# Designing a minibinder against a bacterial Fido domain

The target is a Fido domain-containing protein from bacteria.

Target sequence: MKRSPASNLGSVKYLTAQDILILHVRAIDETGGLHGVREVALLASAAERPKMRFGRKELYPGVFGKAAAYFDSVARHHVFVDGNKRTAVLAAARFLFLNGDELTAANGEVEKFALAVATGKIDMSKSARWFRRHTKKSKRGRPRVRPQAVSGRP

Starting binder sequence: MKKEEVLNAKSPKEVLKLFSHMLASKEYEEALEVYKELLKNKEIMKKFSKEEKKNLKAYVEVAKEAIKEIKKKEKENQ

The two are predicted to dock like this:
């Protein structure tokens, strides 16, 4: 299913560095490993990357591109001492959820994808397509965030 | 209360976990106070590897940056 950036007229809801940190803490508490941020700049960069622009153009247009940017930043650049792949999944999934999409991939599919991203085998455009193919609208009828997504509008 | 938990911590792993939770709870000033007290505890600090000290300092920097942003926003609203 192909999605256009113009179909979501509301503002994008982004994660903060604090949000990503909370997801790391949850991942480690629930599944084990070591707590720790490697550098504050890496955490800050992960939060800002999906917002980046080159001139007037977004570097990562659309929610799936932005989800991929969160994922890549955490999984490939090792923001944390441990749990980077797990945290990357949670960050991308949380971002998608805030913006009306729900990650539907099974855990095995997610683990395989996370490894491929972390080892550099999948580029950003392939990551965005993967998220698009493994999400669905999270609403039972209407988006909670924006009511403007009404089909048939003149 | 977090100060007492850190002073009773038995390992660097436990200390880093406590800091993670303080930051996740936005207890930034408390984290800085606890760090100052932790540095006085030579016995626990001897147990930290070079990497673990670096990670602890990174958490301290997260707290410092968060406090700076809070104060900046408060000043802009005055």
């Amino acid at each position: 299913m192909k999605r256009s950036p113009a179909s979501n007229l509301g503002s994008v809801k982004y994660l903060t560095a604090q949000d990503i940190l909370i997801l790391h803490v949850r991942a480690i508490d629930e599944t084990g490993g070591l707590h720790g941020v490697r550098e504050v700049a890496l955490l800050a960069s992960a939060a800002e990357r999906p917002k980046m622009r080159f001139g007037r153009k977004e570097l990562y247009p659309g929610v799936f591109g932005k989800a991929a940017a969160y994922f890549d930043s955490v999984a490939r650049h090792h923001v944390f001492v441990d749990g980077n792949k797990r945290t990357a999944v949670l960050a991308a999934a949380r971002f998608l959820f805030l913006n009306g999409d729900e990650l539907t991939a099974a855990n095995g599919e997610v683990e395989k994808f996370a490894l491929a991203v972390a080892t550099g085998k999948i580029d950003m455009s392939k990551s965005a397509r993967w998220f698009r193919r493994h999400t669905k609208k999270s609403k039972r009828g209407r988006p909670r965030v924006r009511p403007q997504a009404v089909s048939g509008r003149p | 209360m977090k100060k007492e938990e850190v002073l009773n911590a038995k390992s660097p792993k436990e200390v880093l976990k406590l800091f993670s939770h303080m930051l996740a709870s936005k207890e930034y000033e408390e984290a800085l106070e606890v760090y100052k007290e932790l540095l006085k505890n030579k016995e626990i600090m001897k147990k930290f590897s070079k990497e673990e000290k670096k990670n602890l300092k990174a958490y301290v920097e997260v707290a410092k940056e968060a406090i700076k942003e809070i104060k900046k926003k408060e000043k802009e609203n005055q």

Every structure and outcome here reflects a computed view of the interface, and none is a laboratory measurement.

## Helix 5 and the target's Val37–Val40 stretch

The first variant, A58N, is predicted to bind better than the starting design. Ala58, in binder helix 5, only grazes the target from Val37 to Val40. Asn58 hydrogen-bonds to the backbone of target Val37 and Arg38 and rests against Val40. Loops often leave backbone groups free, and a short amide side chain is well suited to pairing with them, which probably explains the gain. Nearby, binder Asn55 trades its contact with target Val81 for a bond to the His35 backbone, and binder Tyr59 also reaches His35. This variant becomes the template, the design on which further changes are made.

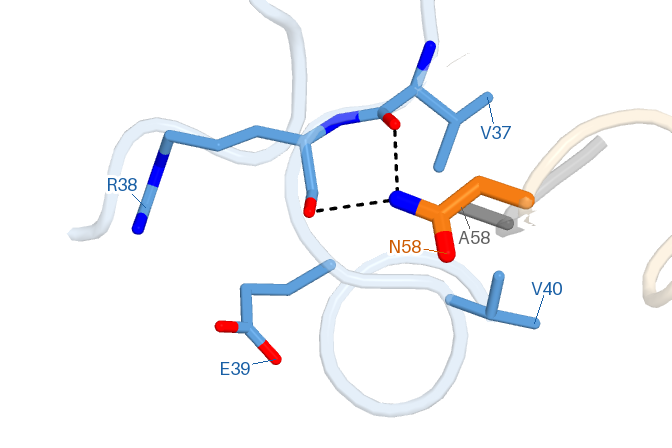
A58N beside target Val37, Arg38, Glu39 and Val40, with the old side chain in gray, the new one in orange and target residues in blue. Dashes in these pictures mark polar contacts in a single prediction; only those that persist from model to model count as bonds in the text.

## Helix 2 facing target Asp29 and His35

K13E + H21Y gives a large predicted loss. Both positions lie in binder helix 2. Glu13 leans on target Leu34 as the lysine does, and Tyr21 keeps the histidine's hydrogen bond to target Asp29 while adding contact with Val25 and Asp29. These contacts do not explain the loss. The reversed charge or the larger ring could be responsible, and the pair cannot tell us which.

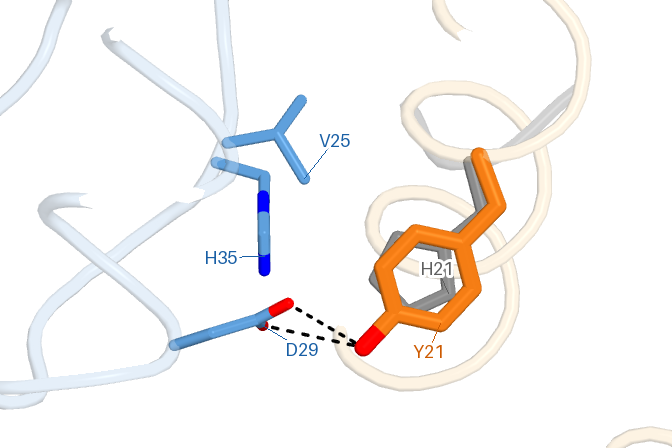
H21Y with target Val25, Asp29 and His35.

K17N is strongly disfavored by the calculation. Asn17, also in helix 2, still touches target His35, but binder Ser20 loses its hydrogen bond to that histidine and binder Tyr59 loses contact with it. A new salt bridge from binder Lys54 to target Glu39 and added contact between binder Tyr28 and target Gln18 do not compensate. Lysine's length or positive charge may help seat the binder around His35.

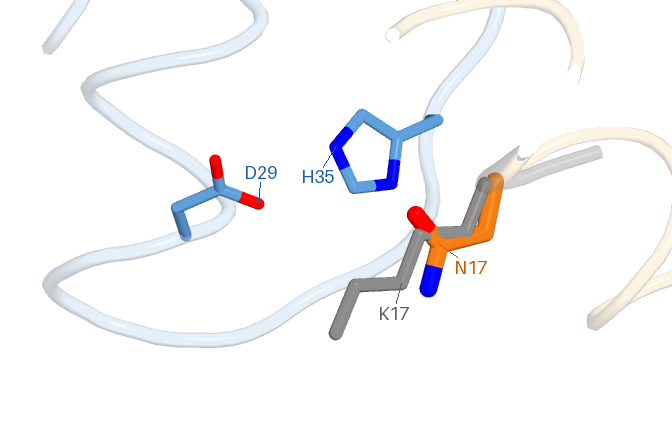
K17N with target Asp29 and His35.

With S20N + Y59F, predicted binding is about the same, and the template stays. Binder Asn20 preserves the serine's hydrogen bond to target His35 and also reaches Val25. Phe59 lacks the hydroxyl that bonds to the backbone of target Gly36, yet its ring still covers His35, Gly36 and Val37. The ring may matter more than the hydroxyl, although one change could be offsetting the other.

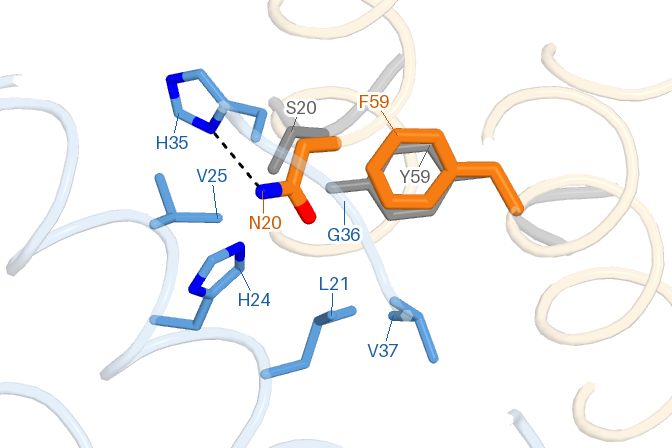
Y59F and S20N with target Leu21, His24, Val25, His35, Gly36 and Val37.

For K17L + A24S, the modelled interface deteriorates sharply. In the template, binder Lys17 lies against target His35, while Ala24, further along helix 2, sits against Val25 and makes a backbone hydrogen bond with Gln18. The variant cannot be placed reliably on the target, so there are no new contacts to interpret. Another loss on replacing Lys17 is suggestive, but the serine may contribute too.

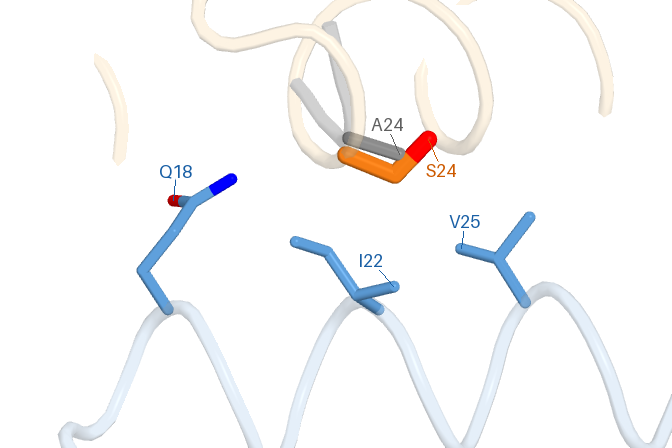
A24S, with the variant laid onto the earlier design's pose, near target Gln18, Ile22 and Val25.

## The target's Val40, Val25 and Val81

V62E is predicted to bind much worse. Val62, in binder helix 5, makes a nonpolar contact with target Val40. Glu62 only brushes Val40 and Leu43, and the neighboring binder Glu61 loses its own contact with Val40. A carboxylate needs water or polar partners, so it is probably a poor match for this hydrophobic patch.

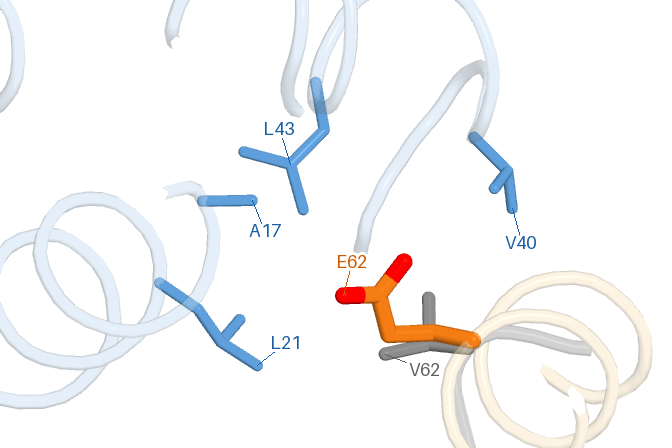
V62E with target Ala17, Leu21, Val40 and Leu43.

A24F is far inferior by the score. Binder Phe24 lies against target Ile22 and Val25, but the backbone hydrogen bond with Gln18 disappears, as does binder Lys26's contact with Gln18. New contacts form elsewhere, from binder Ser20 to target Val25 and from binder Asn55 and Asn58 to target Val37. The likely reading is that the bulky ring shifts the end of helix 2 out of its close fit. More hydrophobic contact need not make a better interface.

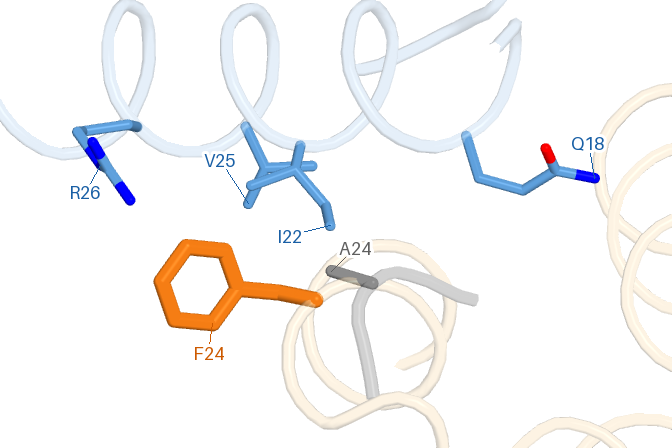
A24F with target Gln18, Ile22, Val25 and Arg26.

The calculation disfavors N55R + E61K, a pair in binder helix 5. Arg55 keeps the asparagine's bond to the backbone of target His35 and extends to Val81, while Lys61 touches Val40 as the glutamate does. Elsewhere, binder Tyr28 gains contact with target Gln18, but binder Lys13 leaves target Leu34 and binder Tyr59 leaves His35. The added bulk or positive charge may unsettle the fit along the loop, though neither change is tested alone.

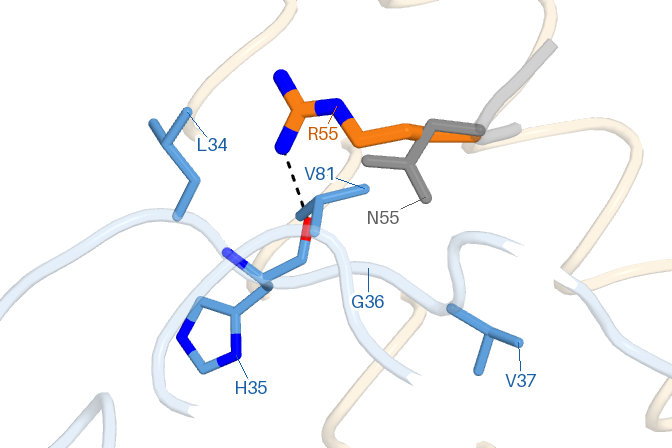
N55R with target Leu34, His35, Gly36, Val37 and Val81.

K2Y + V62I brings a predicted gain. Position 2, in binder helix 1, has no consistent contact with the target as either lysine or tyrosine. Ile62 keeps the valine's contact with target Val40 and also reaches Val37. Binder Lys54 forms a salt bridge with target Glu39, while binder Tyr59 loses touch with His35. Fuller coverage of the hydrophobic patch is plausible, but the gain belongs to the pair. Both changes join Asn58 in the new template.

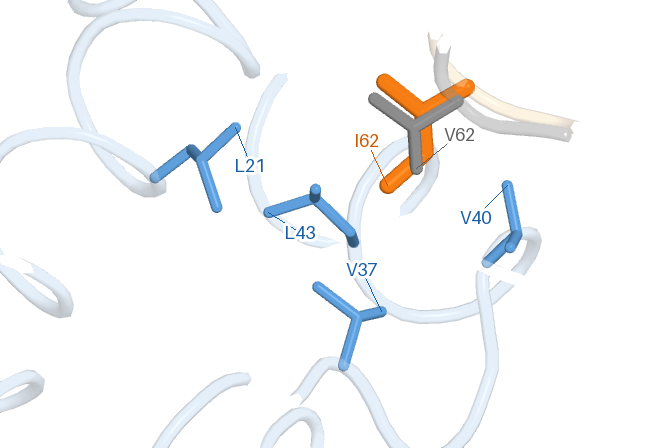
V62I with target Leu21, Val37, Val40 and Leu43.

## Along the target's Gly33–Val40 loop

S20G + N55A leaves the score essentially level and is not carried forward. Binder Gly20 gives up the serine's hydrogen bond and contact with target His35, and only skims Val25. Position 55 touches the target lightly as either asparagine or alanine. Binder Ala24 loses its backbone bond with target Gln18, but binder Leu16 settles against target Leu34 and His35, and binder Tyr59 returns to His35. These neighbors may make up for the missing serine.

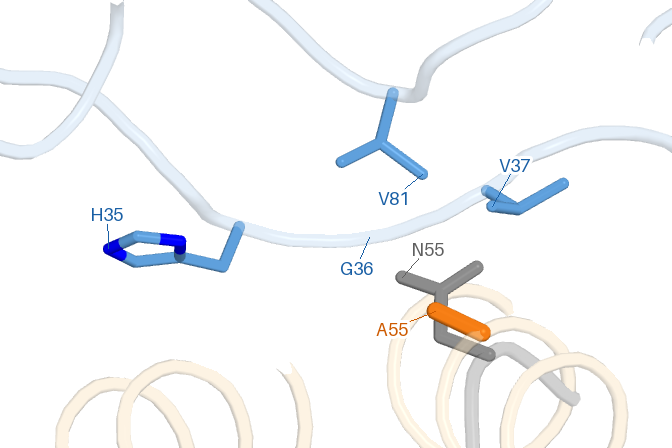
N55A with target His35, Gly36, Val37 and Val81.

L16Y + S20Q is expected to bind far worse. In the template, these helix 2 residues both face target His35, Leu16 from a distance and Ser20 through a hydrogen bond. The calculation finds no dependable placement for the variant. Enlarging side chains on adjacent helical turns could crowd the histidine, but that remains a guess.

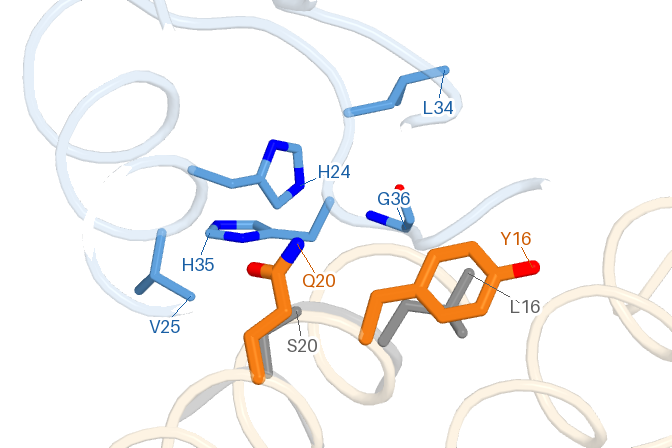
S20Q and L16Y, with the variant laid onto the earlier design's pose, near target His24, Val25, Leu34, His35 and Gly36.

L16Y + N58Q also produces a large predicted loss. Binder Tyr16, like the leucine, hardly reaches target His35. Gln58 keeps an amide but is longer than asparagine: it abandons the backbone of target Val37 and Arg38, bonds to that of Val40, and lies against Glu39 and Val40. Binder Tyr59 gains a bond to the target's Val37 backbone, and binder Tyr28 adds contact with Gln18. However, binder Ser20, Ala24 and Lys54 lose their polar links to target His35, Gln18 and Glu39, respectively. Side-chain reach may be critical at position 58, but Tyr16 has now appeared in two poor variants and could also be the cause.

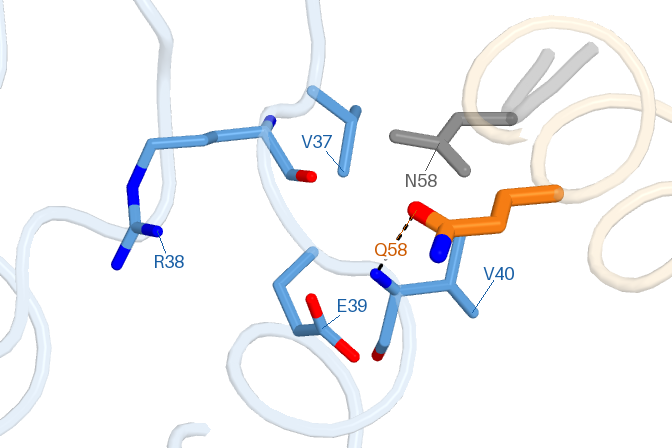
N58Q with target Val37, Arg38, Glu39 and Val40.

The calculation is indifferent to K13V + E61Y, so the template is unchanged. Binder Val13 takes over the lysine's contact with target Leu34, and Tyr61 takes over the glutamate's contact with Val40. Binder Ala24's backbone bond with target Gln18 drops out. Lysine and glutamate can both touch a nonpolar surface through their carbon chains, which may be why uncharged replacements serve about as well.

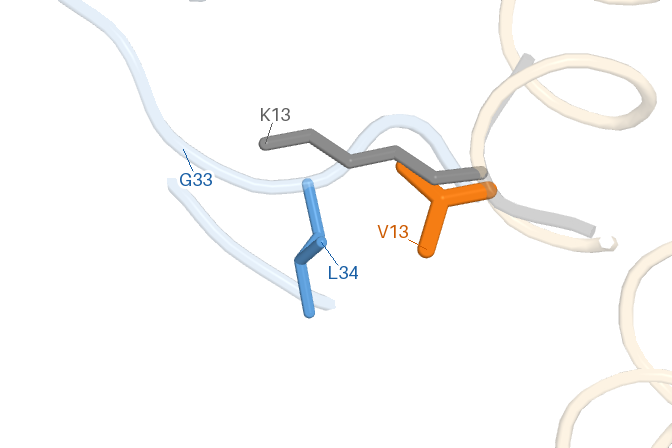
K13V with target Gly33 and Leu34.

## Target Gln18 and the hydrophobic surfaces

Y28L is predicted to bind worse. Tyr28, in binder helix 3, hydrogen-bonds to target Gln18. Leucine is shorter, has no polar group and makes no lasting contact with the target. Binder Ala24's backbone bond with Gln18 goes too. Because that bond also vanishes in variants that score level with the template, the missing tyrosine contact is the more likely explanation.

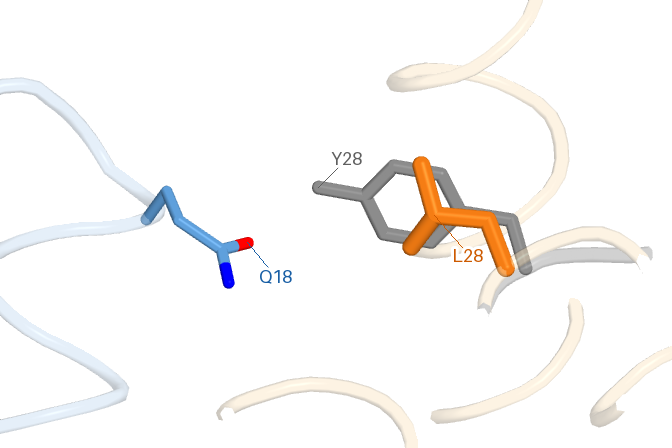
Y28L with target Gln18.

K13Y + I62L is neither favored nor disfavored, and is not kept. Binder Tyr13 retains contact with target Leu34 and adds a hydrogen bond to the Gly33 backbone. Leu62 covers target Val37 and Val40 as isoleucine does, and reaches Leu43 as well. The added contacts bring no clear predicted benefit, which suggests that both positions accept a range of shapes.

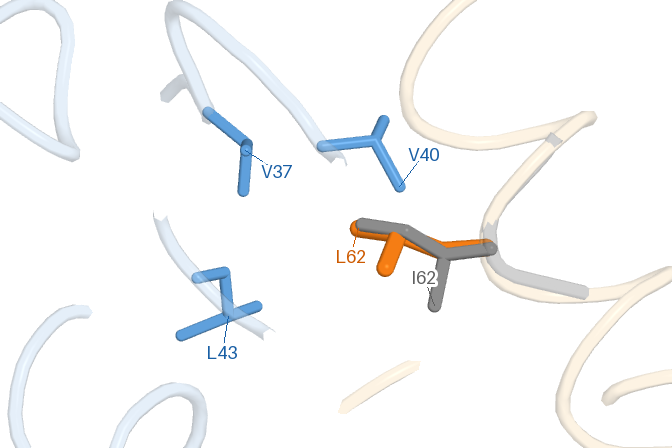
I62L with target Val37, Val40 and Leu43.

L39S + I62V scores about the same as the template, which again stays. Binder position 39, in helix 3, makes no regular contact with the target before or after. Val62 here touches both target Val37 and Val40, although binder Lys54's salt bridge with target Glu39 is lost. Returning to valine has no evident cost in this pair, so isoleucine's extra carbon is an uncertain explanation for the earlier gain. Nonpolar character is the better-supported lesson.

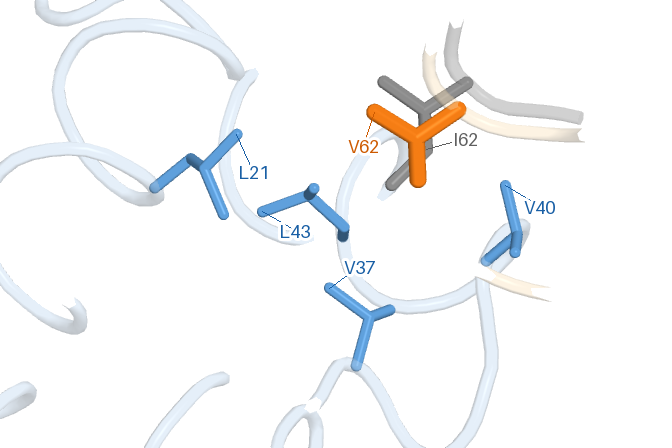
I62V with target Leu21, Val37, Val40 and Leu43.

## Helix 2 against the target's Gln18–Val25 helix

The modelled interface deteriorates greatly with S20A + A24P. Binder Ala20 still touches target His35 but cannot hydrogen-bond to it through its side chain. Pro24 loses the backbone bond with target Gln18 and contacts Ile22 instead of Val25. Proline lacks a backbone NH and tends to distort helices. Since position 20 tolerates glycine in another pair, proline is the stronger suspect, though it is not isolated here.

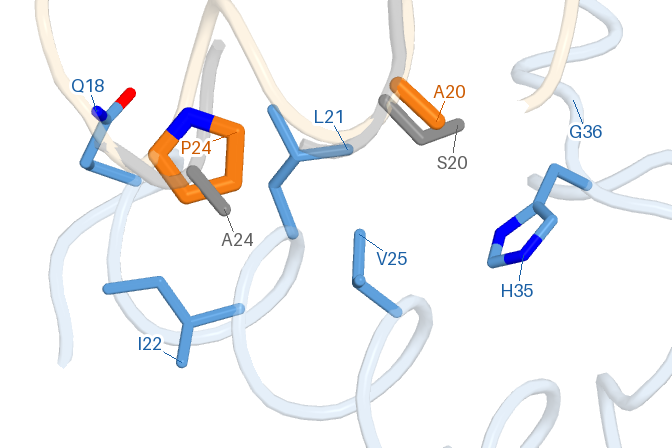
A24P and S20A with target Gln18, Leu21, Ile22, Val25, His35 and Gly36.

S20E + Y59I is heavily disfavored by the calculation. Binder Glu20 makes extensive contacts, touching target Leu21, Val25 and His35 and hydrogen-bonding to His24, His35 and the Gly36 backbone. Ile59, meanwhile, loses the tyrosine's bond to Gly36 and scarcely meets Gly36 or Val37. Burying a charge may cost more than its new bonds repay, and a branched side chain may not cover the loop as a flat ring does. Either effect could account for the loss.

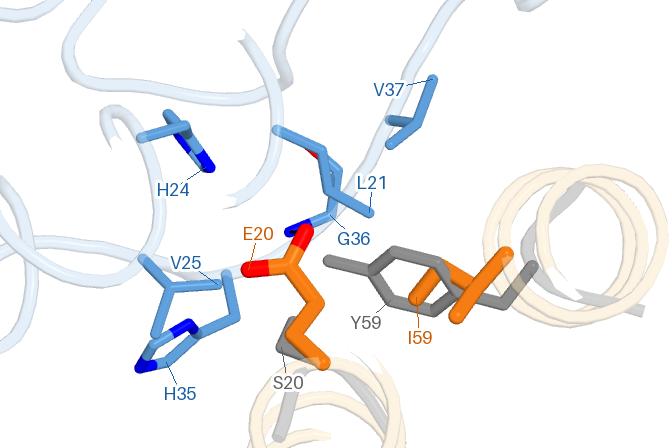
S20E and Y59I with target Leu21, His24, Val25, His35, Gly36 and Val37.

A24S + N58S is predicted to bind much worse. Binder Ser24 keeps the alanine's backbone bond with target Gln18 and its contact with Val25, and adds Ile22, which puts a polar side chain against a nonpolar surface. Ser58 only rests against target Val37, losing the asparagine's bonds to the Val37 and Arg38 backbone and its contact with Val40. Serine may be too short to replace the amide, but the two changes cannot be separated.

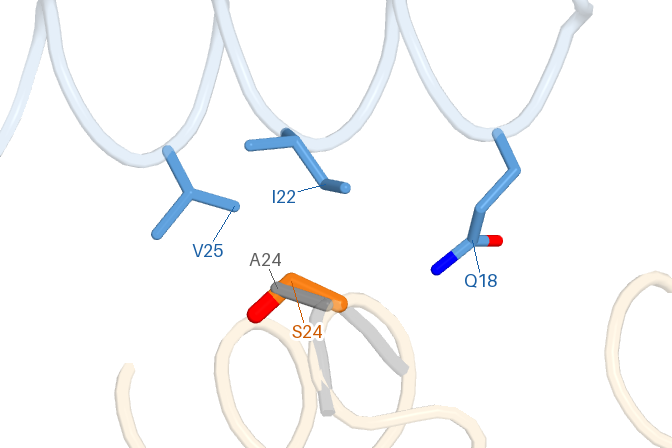
A24S with target Gln18, Ile22 and Val25.

## What this target wants from a binder

The best design overall carries K2Y + A58N + V62I. It is predicted to bind far better than the starting design, and its interface is modelled with confidence.

Final binder sequence: MYKEEVLNAKSPKEVLKLFSHMLASKEYEEALEVYKELLKNKEIMKKFSKEEKKNLKNYVEIAKEAIKEIKKKEKENQ

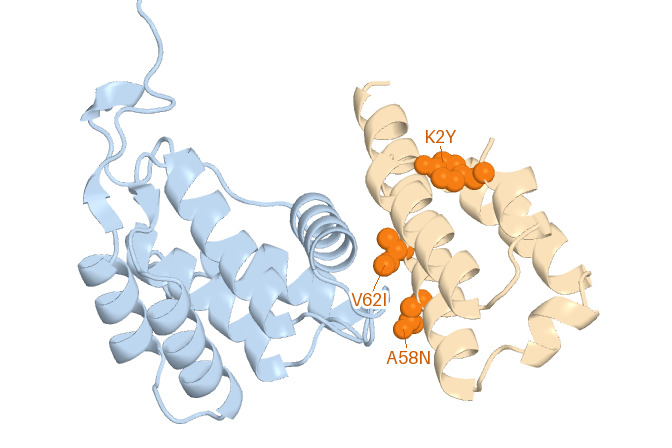
The whole final complex, with the target in pale blue, the binder in pale orange and side chains that differ from the start as orange spheres.

Along binder helix 5, the predictions favor asparagine at position 58, where its amide meets the backbone of target Val37 and Arg38. This is the only gain traced to a single change. They also favor an aliphatic residue at 62 against target Val37 and Val40, with isoleucine, leucine and valine all appearing acceptable. An aromatic ring at 59 seems to suit the loop at Gly36, though that evidence comes from paired changes.

On binder helices 2 and 3, the predictions favor keeping Lys17 beside target His35, the small Ala24 against Val25, and Tyr28 bonded to Gln18. Binder His21 pairs with target Asp29, and binder Leu23 and Lys26 add contacts around Gln18, but none is tested alone. Position 20 accepts serine, asparagine or glycine in the combinations tried, while 13 and 61 tolerate uncharged replacements.

The clearest things to avoid, according to the calculations, are a negative charge at binder position 62, a bulky ring at 24, and shorter replacements such as Asn17 or Leu28. Paired changes also cast doubt on proline or serine at 24, tyrosine at 16, and glutamine or glutamate at 20. Across this interface, the predictions favor side chains of suitable size and polarity over those that simply add contacts.